# A nanobody against a bacterial pterin-4-alpha-carbinolamine dehydratase

The surface this nanobody covers brings together three parts of its target, a putative bacterial pterin-4-alpha-carbinolamine dehydratase: the N-terminal segment, a loop carrying an aspartate, and a helix displaying a phenylalanine. All structures and binding outcomes described here are computational estimates, and none has been measured.

Target sequence: MPAISKLPDADVTRELATLDGWIREGDKITREYKFADFVTAFSFMAGAALAAEKMDHHPEWFNVYNKVRVHLTTHDAGGISAFDFQLARTMDTQARRLLG

Starting nanobody: AVQLQASGGGFVQPGGSLRLSCAASGFTFSPGAMGWFRQAPGKEREFVSAIFWGIDATYYADSVKGRFTISRDNSKNTVYLQMNSLRAEDTATYYCAASSTPSPRFDLPEKADYWGQGTQVTVSS

The predicted pose of the binder on its target:
């Protein structure tokens, strides 16, 4: 049984309240980013990928042109953990630099 | 070089308590994660608990939840494991482990970059 535990629902609700644009979908938190063009969206993904690798925690994500849809969950915990929120905050910080 | 020094083991009766300490030296800044594993004779090394720098989270194996508490000294690279309500099945050599990165998979021994020599905990009625 994995030692890393998912957050209780109340904690997920509280953490989501500190974010803009993220919603809960089942055992994941989700946001869609919209950038000016593909180059900017890819630049966001490249920076986010390096940050994700640094914390050994990676998103499920999808890109079409200027949009990046991100789903975060912790598979080893069977749901949403503190690692998902930390990555979400990191991704938001990187997106803000690119959105202006 | 990174070194981990574990201490605080001993002999205790069931229901008793012990507090383990692990001091880390040699990190330029801080570890990403530190924690405890244990190994009883004839068994594989198993995860006990972990604590992280940069992520406000602690994790425990199911077998110790509610009885063990991991903590760290925010001013130095030292972690503690407070072990309460000890049982015979907690008898093991306890190893401190650390990694440079905070991984949600630190419950896997291969995610630890550094290991201490271990401290013996014996719980006997």
């Amino acid at each position: 049984m994995p030692a890393i535990s998912k957050l209780p629902d109340a904690d997920v609700t509280r953490e989501l309240a500190t974010l803009d644009g993220w919603i809960r979908e089942g055992d994941k938190i989700t946001r869609e980013y919209k950038f000016a063009d593909f180059v900017t969206a890819f630049s966001f993904m490249a920076g986010a990928a390096l940050a994700a690798e640094k914390m050994d925690h990676h998103p499920e994500w999808f890109n079409v042109y200027n949009k990046v849809r991100v789903h975060l969950t912790t598979h080893d915990a069977g749901g949403i953990s503190a690692f998902d929120f930390q990555l979400a905050r990191t991704m938001d910080t990187q997106a803000r630099r690119l959105l202006g | 070089a990174v070194q981990l020094q574990a201490s605080g083991g001993g002999f205790v009766q069931p229901g008793g308590s012990l507090r383990l300490s692990c001091a880390a030296s040699g990190f330029t800044f801080s570890p990403g994660a530190m924690g405890w594993f244990r190994q009883a004779p004839g068994k594989e090394r198993e995860f006990v608990s972990a604590i992280f720098w940069g992520i406000d989270a602690t994790y425990y194996a199911d077998s110790v939840k509610g009885r063990f508490t991991i903590s760290r000294d925010n001013s130095k690279n030292t972690v503690y494991l407070q072990m309460n309500s000890l049982r015979a099945e907690d008898t093991a050599t306890y190893y401190c482990a650390a990694s440079s990165t905070p991984s949600p998979r630190f419950d896997l021994p291969e995610k630890a970059d550094y290991w201490g020599q271990g401290t013996q905990v014996t719980v006997s009625s």

Residues are numbered sequentially along each chain, without an antibody numbering scheme. At the start, the binder's CDR2 loop lies against target A82, F83 and Q86, its CDR3 loop surrounds target D56, and its framework meets the target's N-terminus. Each trial modifies the best design so far and is compared with it.

## CDR2 and the target helix

Trial 1 makes G54->E and I55->V in CDR2. Binder G54 only grazes target Q86, while I55 rests on target A82, F83 and Q86. Predicted binding is improved, and both substitutions are carried forward. V55 keeps the same partners and E54 still only brushes Q86, so the contacts do not explain the gain or show which substitution supplies it.

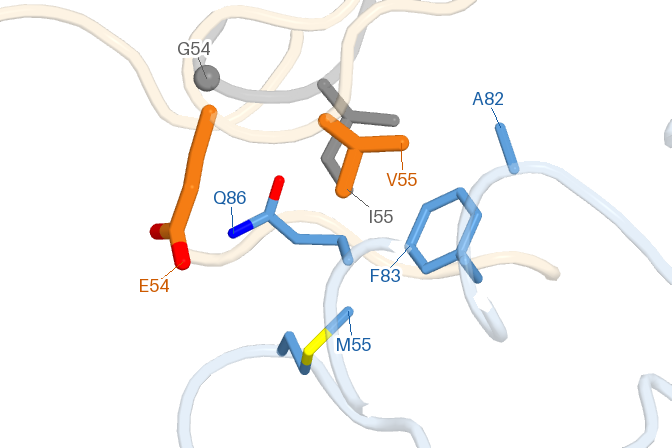
Binder I55->V and G54->E beside target M55, A82, F83 and Q86, with old side chains in gray, new ones in orange and target residues in blue. In every panel, a dashed line is a polar contact in that particular model; some don't hold up in repeat predictions, and the text doesn't count them.

Trial 2 pairs F52->L in CDR2 with D107->Y in CDR3. Binder F52 lies against target F83, and D107 against target A3. The pair is predicted to destabilize the complex and is dropped. L52 still meets F83, and Y107 moves to target M1 and P2. Other contacts rearrange, with binder V55 leaving F83 and binder Y59 leaving A3. These losses may outweigh the gains, but neither substitution can be blamed alone.

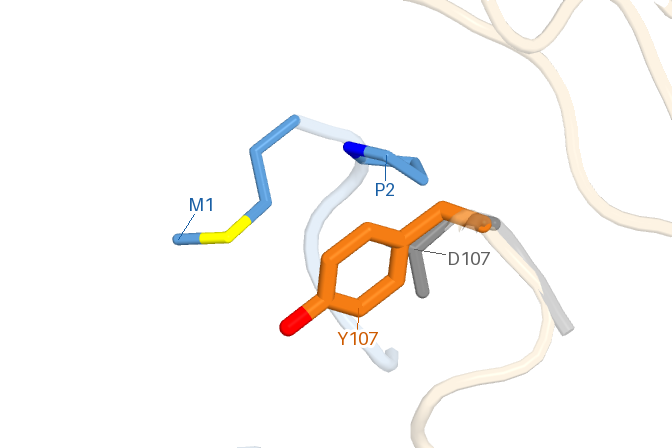
Binder D107->Y near target M1 and P2, with the old binder laid onto the new pose.

Trial 3 tests A57->S, at a CDR2 alanine that lightly touches target A82. Predicted binding is greatly reduced, so alanine stays. The variant cannot be placed reliably on the target. A hydroxyl may be poorly tolerated in this part of the loop, though there are no dependable contacts to confirm that.

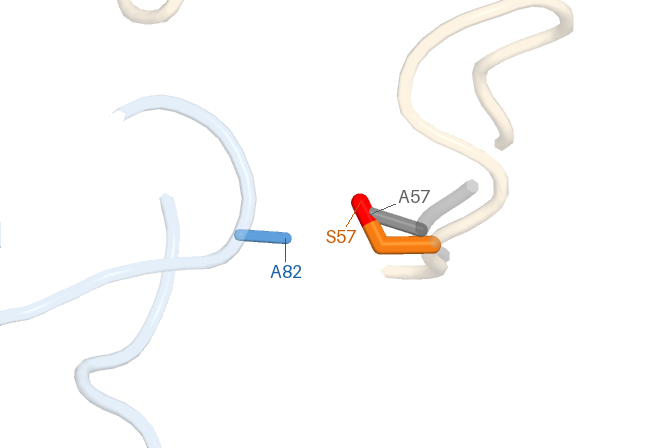
Binder A57->S next to target A82.

## CDR3, CDR1 and the surface around target F83

Trial 4 combines F52->L with P104->I in CDR3. Binder F52 contacts target F83, and P104 sits against target I4, D56 and F83. Together they are expected to enhance affinity, and both are kept.

The binder shifts on the target. L52 retains F83, while I104 keeps the proline's partners, adds target H57 and forms a backbone hydrogen bond with target M55. Unlike proline, isoleucine has a backbone NH to donate, which may allow that bond. Binder E54 also now hydrogen-bonds to target Q86 and reaches target R89, so the benefit may be spread across both loops.

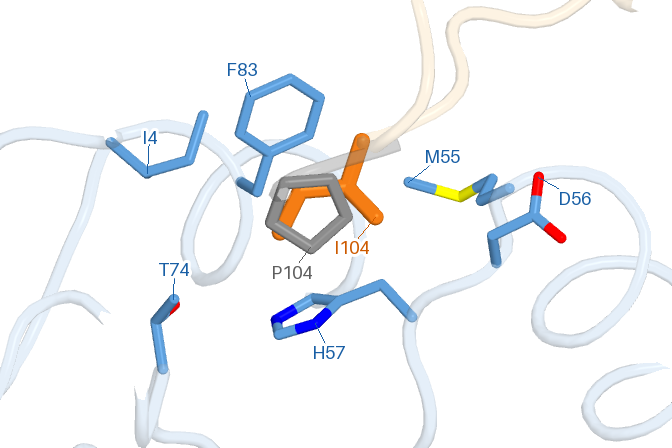
Binder P104->I among target I4, M55, D56, H57, T74 and F83.

Trial 5 introduces S103->R and D107->F in CDR3. Binder S103 hydrogen-bonds to target D56 and the backbone of target M55, and D107 lies against target M1 and P2. The pair is predicted to destabilize the complex severely and is discarded. No trustworthy bound arrangement emerges. Arginine might seem to suit a nearby aspartate, but it may be too large for the serine's place; F107 could also contribute.

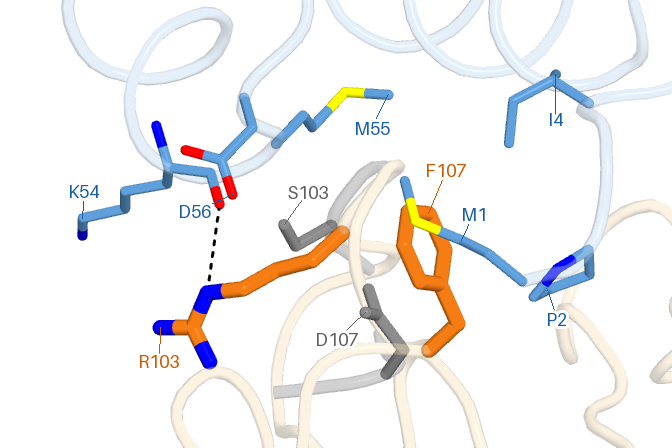
Binder S103->R and D107->F with target M1, P2, I4, K54, M55 and D56.

Trial 6 makes A33->M in CDR1, where the alanine has no consistent contact with the target. Predicted binding is improved, and M33 joins the best design so far. The methionine reaches target F83, while binder L52 gains target A82 and Q86 and binder V55 regains A82. A long, flexible, nonpolar side chain probably fills space beside the aromatic ring that alanine leaves empty.

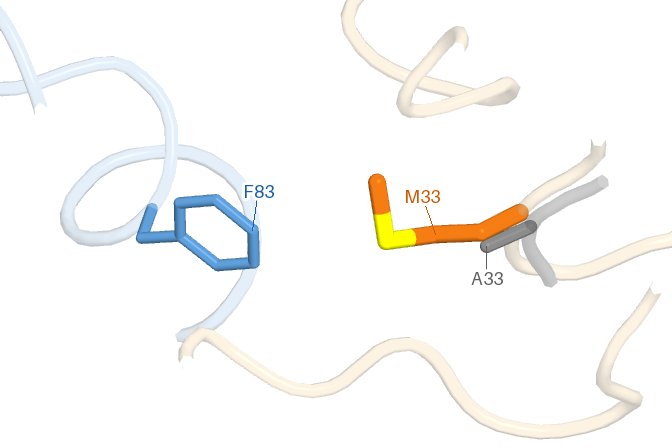
Binder A33->M beside target F83.

## The helix face and the rim of the interface

Trial 7 places two tyrosines in CDR2, L52->Y and E54->Y. Binder L52 touches target A82, F83 and Q86, while E54 hydrogen-bonds to Q86 and lies against target R89. This is expected to reduce affinity sharply, and neither is kept. Y52 holds the leucine's partners and bonds to Q86, but Y54 merely skims target E15, and binder V55 loses target F85 and Q86. Losing the glutamate's polar partners, crowding by the rings, or both could be responsible.

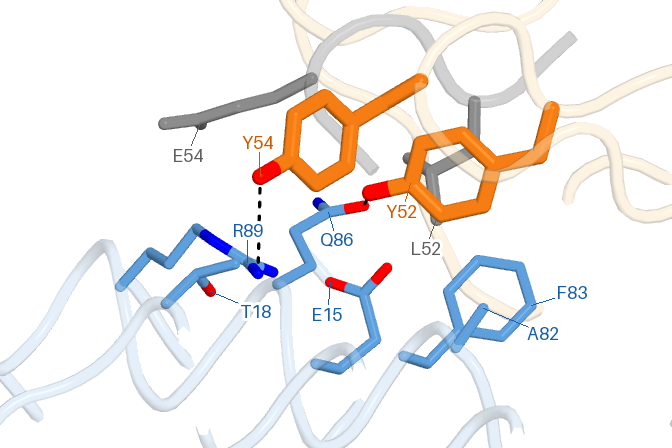
Binder L52->Y and E54->Y with target E15, T18, A82, F83, Q86 and R89.

Trial 8 tests D107->Y alone, where the binder's aspartate meets target M1 and P2. Predicted binding is essentially unchanged, and D107 stays. Tyrosine touches the same residues, suggesting that this edge position does not need a negative charge. It also hints that L52 contributed to the setback in trial 2, although the surrounding design has since changed.

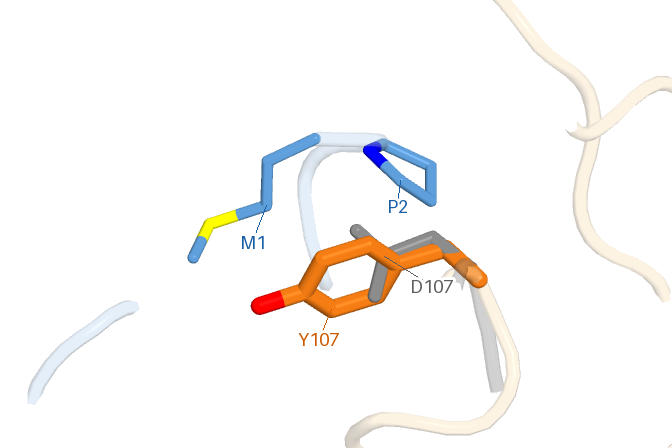
Binder D107->Y beside target M1 and P2.

Trial 9 makes V55->N, replacing a binder valine that rests on target A82, F85 and Q86. Predicted binding is reduced, so valine remains. Asparagine makes only glancing contact with target E15 and A82. Its polar amide is probably a poor match for the nonpolar patch formed by A82 and F85.

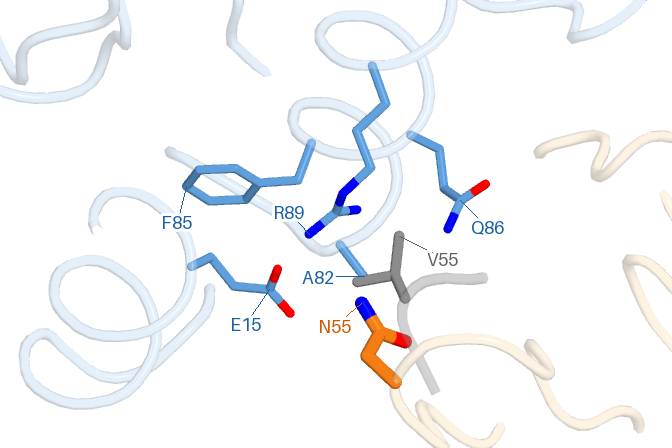
Binder V55->N near target E15, A82, F85, Q86 and R89.

Trial 10 changes two charged binder residues with E54->H and K111->H. E54 engages target Q86 and R89, and K111 in CDR3 forms a salt bridge with target D56. A large loss of affinity is expected, and the pair is rejected. H54 scarcely reaches its partners, H111 makes no lasting contact, and binder S103 loses its hydrogen bond to target D56. Histidine is mostly neutral and likely replaces neither charge, though the two effects cannot be separated.

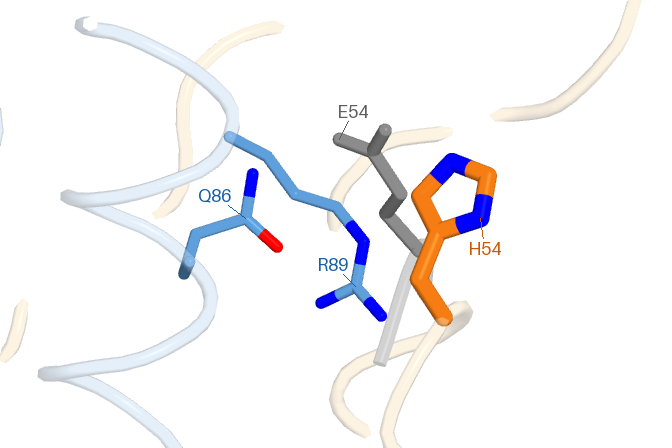
Binder E54->H beside target Q86 and R89.

Trial 11 makes D56->S at the binder's own D56, a CDR2 residue with no persistent target contact. Predicted binding stays about the same, and the aspartate is retained. Serine does not engage the target either, which probably explains why the exchange matters little.

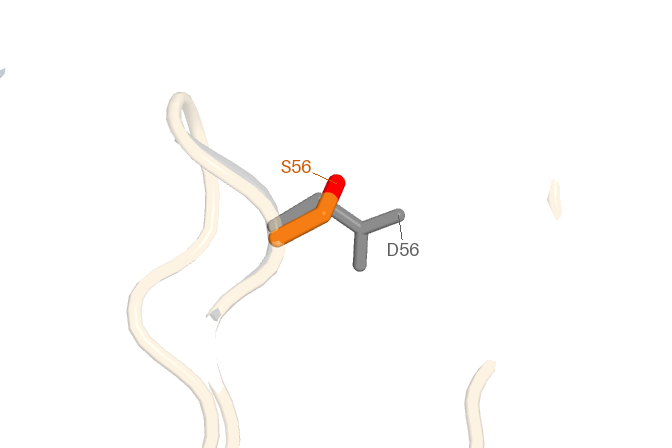
Binder D56->S, with no target residue close enough to be drawn.

## CDR3 and the target's D56 loop

Trial 12 combines I104->P with D107->T. Binder I104 contacts target I4, D56, H57 and F83 and bonds to the backbone of target M55; D107 touches target M1 and P2. The pair is predicted to destabilize the complex and is set aside. Proline gives up H57 and the backbone bond, while threonine keeps only P2. The losses at position 104 are a plausible cause, but this trial does not isolate them.

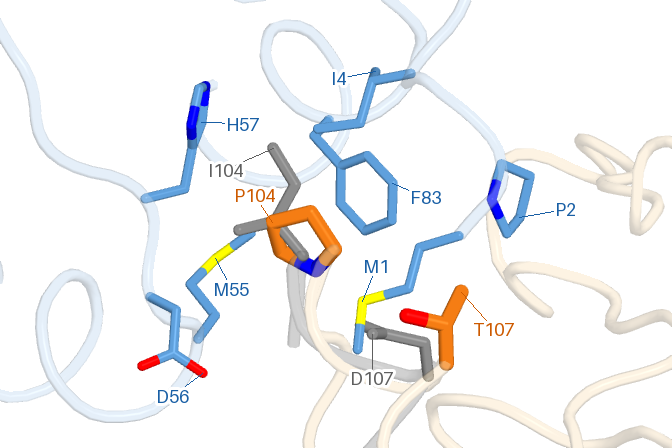
Binder I104->P and D107->T with target M1, P2, I4, M55, D56, H57 and F83.

Trial 13 makes S103->H and K111->L. Both original binder residues hold target D56, serine by a hydrogen bond and lysine by a salt bridge, and the serine also touches target M55. Predicted binding is reduced, so both originals stay. H103 lies against target M55 and D56 without the hydrogen bond, and L111 has no stable contact. The target's carboxylate appears to need polar partners, for which simple contact is a poor replacement.

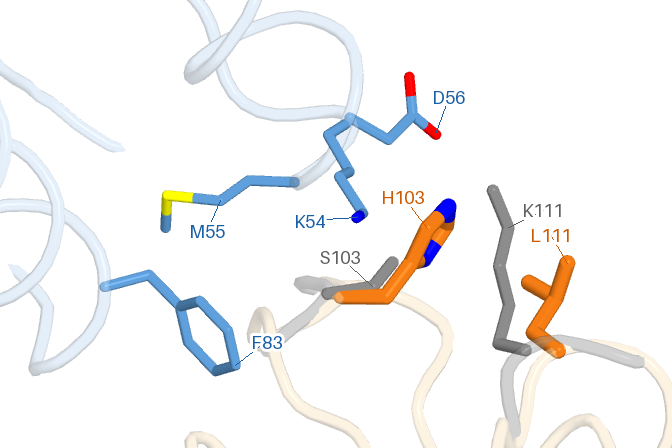
Binder S103->H and K111->L near target K54, M55, D56 and F83.

Trial 14 pairs S103->Y with I104->A. Binder S103 meets target M55 and D56, while I104 spans target I4, D56, H57 and F83. The combination is expected to reduce affinity greatly and is dropped. Y103 touches only target M55. A104 preserves the backbone hydrogen bond but loses all of the isoleucine's packing. That bond seems insufficient once the nonpolar bulk and the serine's hydrogen bond are both gone.

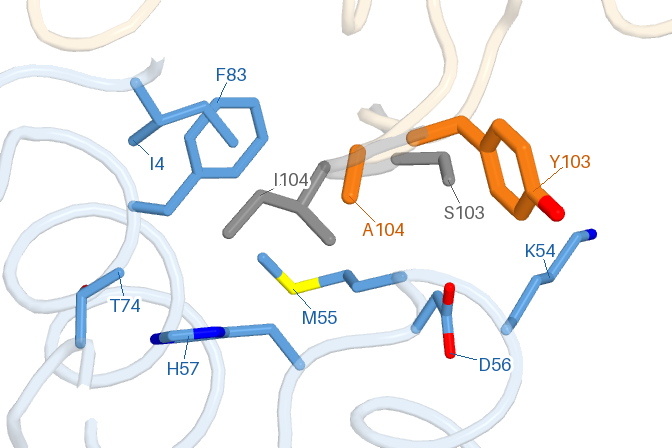
Binder I104->A and S103->Y among target I4, K54, M55, D56, H57, T74 and F83.

Trial 15 tests I104->P by itself, again replacing the binder residue that lies on target I4, D56, H57 and F83 and bonds to target M55. Predicted binding is reduced, and isoleucine is retained. Proline once more loses H57 and the backbone bond. With no accompanying substitution, this supports a contribution from I104 in trial 4. Alongside the alanine variant, it suggests that the position needs both a backbone NH and a sizeable side chain.

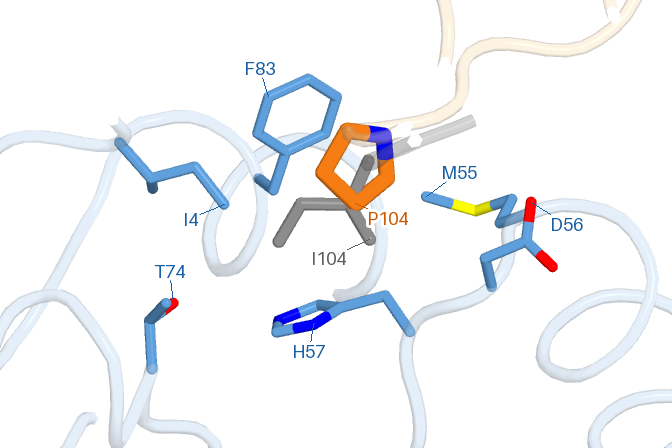
Binder I104->P with target I4, M55, D56, H57, T74 and F83.

## The helix flank and the target's N-terminus

Trial 16 makes V55->M in CDR2, where valine contacts target A82, F85 and Q86. The substitution is predicted to stabilize the complex and is carried forward. Binder M55 keeps A82 and F85 and reaches target E15 in place of Q86, while binder I104 gains target M1. Methionine probably preserves the nonpolar contact that asparagine could not, while extending farther across the surface.

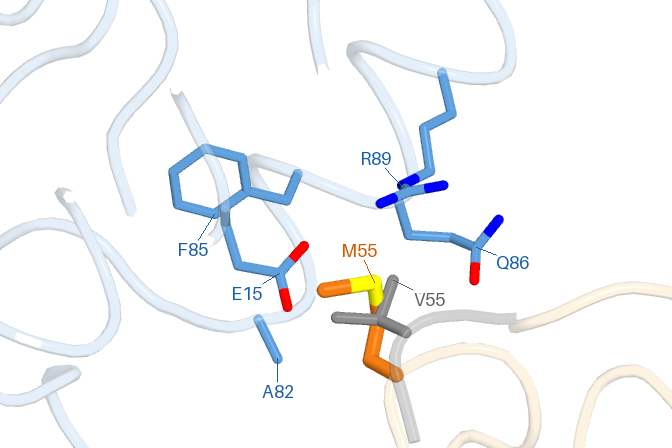
Binder V55->M near target E15, A82, F85, Q86 and R89.

Trial 17 introduces R105->N and D107->L in CDR3. Binder R105 lies against target M1 and D56, and D107 touches target P2. The pair is expected to reduce affinity and is not kept. N105 retains only target D56, and although L107 meets both M1 and P2, binder I104 loses M1. The arginine's reach, or its positive charge near the target aspartate, may matter, but leucine could share the blame.

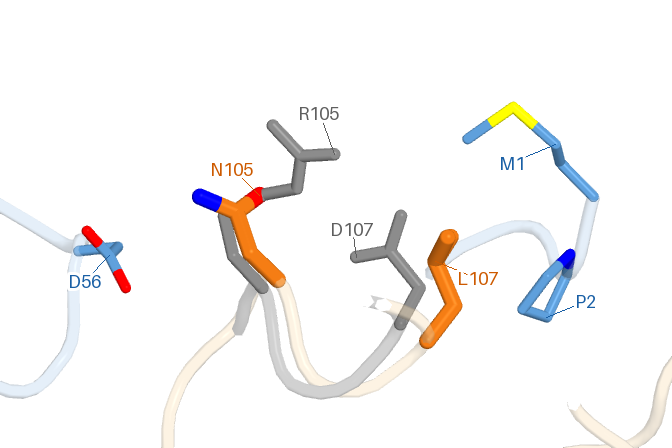
Binder D107->L and R105->N beside target M1, P2 and D56.

Trial 18 combines S30->E in CDR1 with L52->F. Binder S30 has no regular target contact, whereas L52 meets target A82, F83 and Q86. Predicted binding is reduced, and both substitutions are discarded. E30 stays off the target and F52 keeps the leucine's partners, but binder E54 loses its hydrogen bond to Q86 and its salt bridge with target R89. The larger ring may displace that glutamate, although an effect of E30 cannot be excluded.

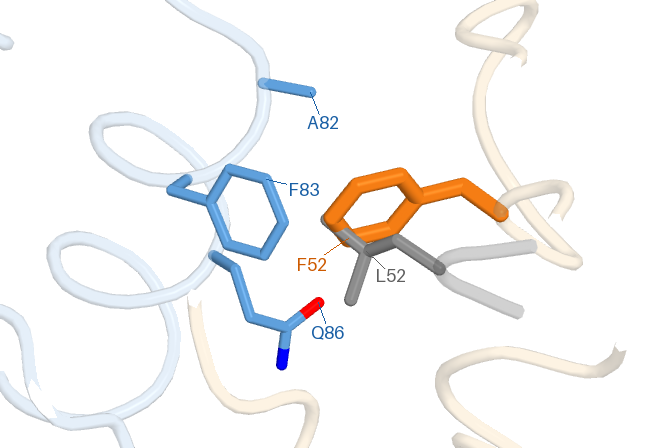
Binder L52->F against target A82, F83 and Q86.

## The interface as a whole

The best design overall comes from trial 16 and carries A33->M, F52->L, G54->E, I55->M (by way of valine) and P104->I. Its predicted binding is greatly improved over the start, and its interface is modelled with confidence.

Final nanobody: AVQLQASGGGFVQPGGSLRLSCAASGFTFSPGMMGWFRQAPGKEREFVSAILWEMDATYYADSVKGRFTISRDNSKNTVYLQMNSLRAEDTATYYCAASSTPSIRFDLPEKADYWGQGTQVTVSS

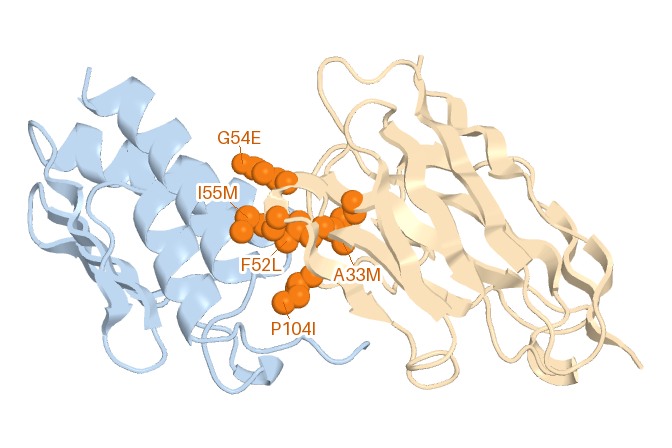
The whole final complex, with the target in pale blue, the binder in pale orange and side chains that differ from the start as orange spheres.

The predictions favor a nonpolar cluster around target F83, built from binder M33, L52, Y59 and I104. Position 33 benefits from methionine's reach, and position 104 from a bulky aliphatic residue whose backbone can bond to target M55. At binder position 55, they favor a long nonpolar side chain over target A82 and F85. Leucine appears preferable to an aromatic at 52 when I104 is present, though that position is never changed alone.

Around this cluster, the predictions favor matched polar partners: binder E54 for target Q86 and R89, and a small hydrogen-bonding S103 and positive K111 for target D56, with R105 nearby. Support for these comes from contacts and paired substitutions, so their individual shares are uncertain. Binder position 56 tolerates serine and 107 tolerates tyrosine, without predicted gain.

The clearest binder choices to avoid, on these predictions, are serine at 57, asparagine at 55 and proline at 104. The paired trials also argue against large side chains at 103, alanine at 104, and removing the charges at 54 and 111.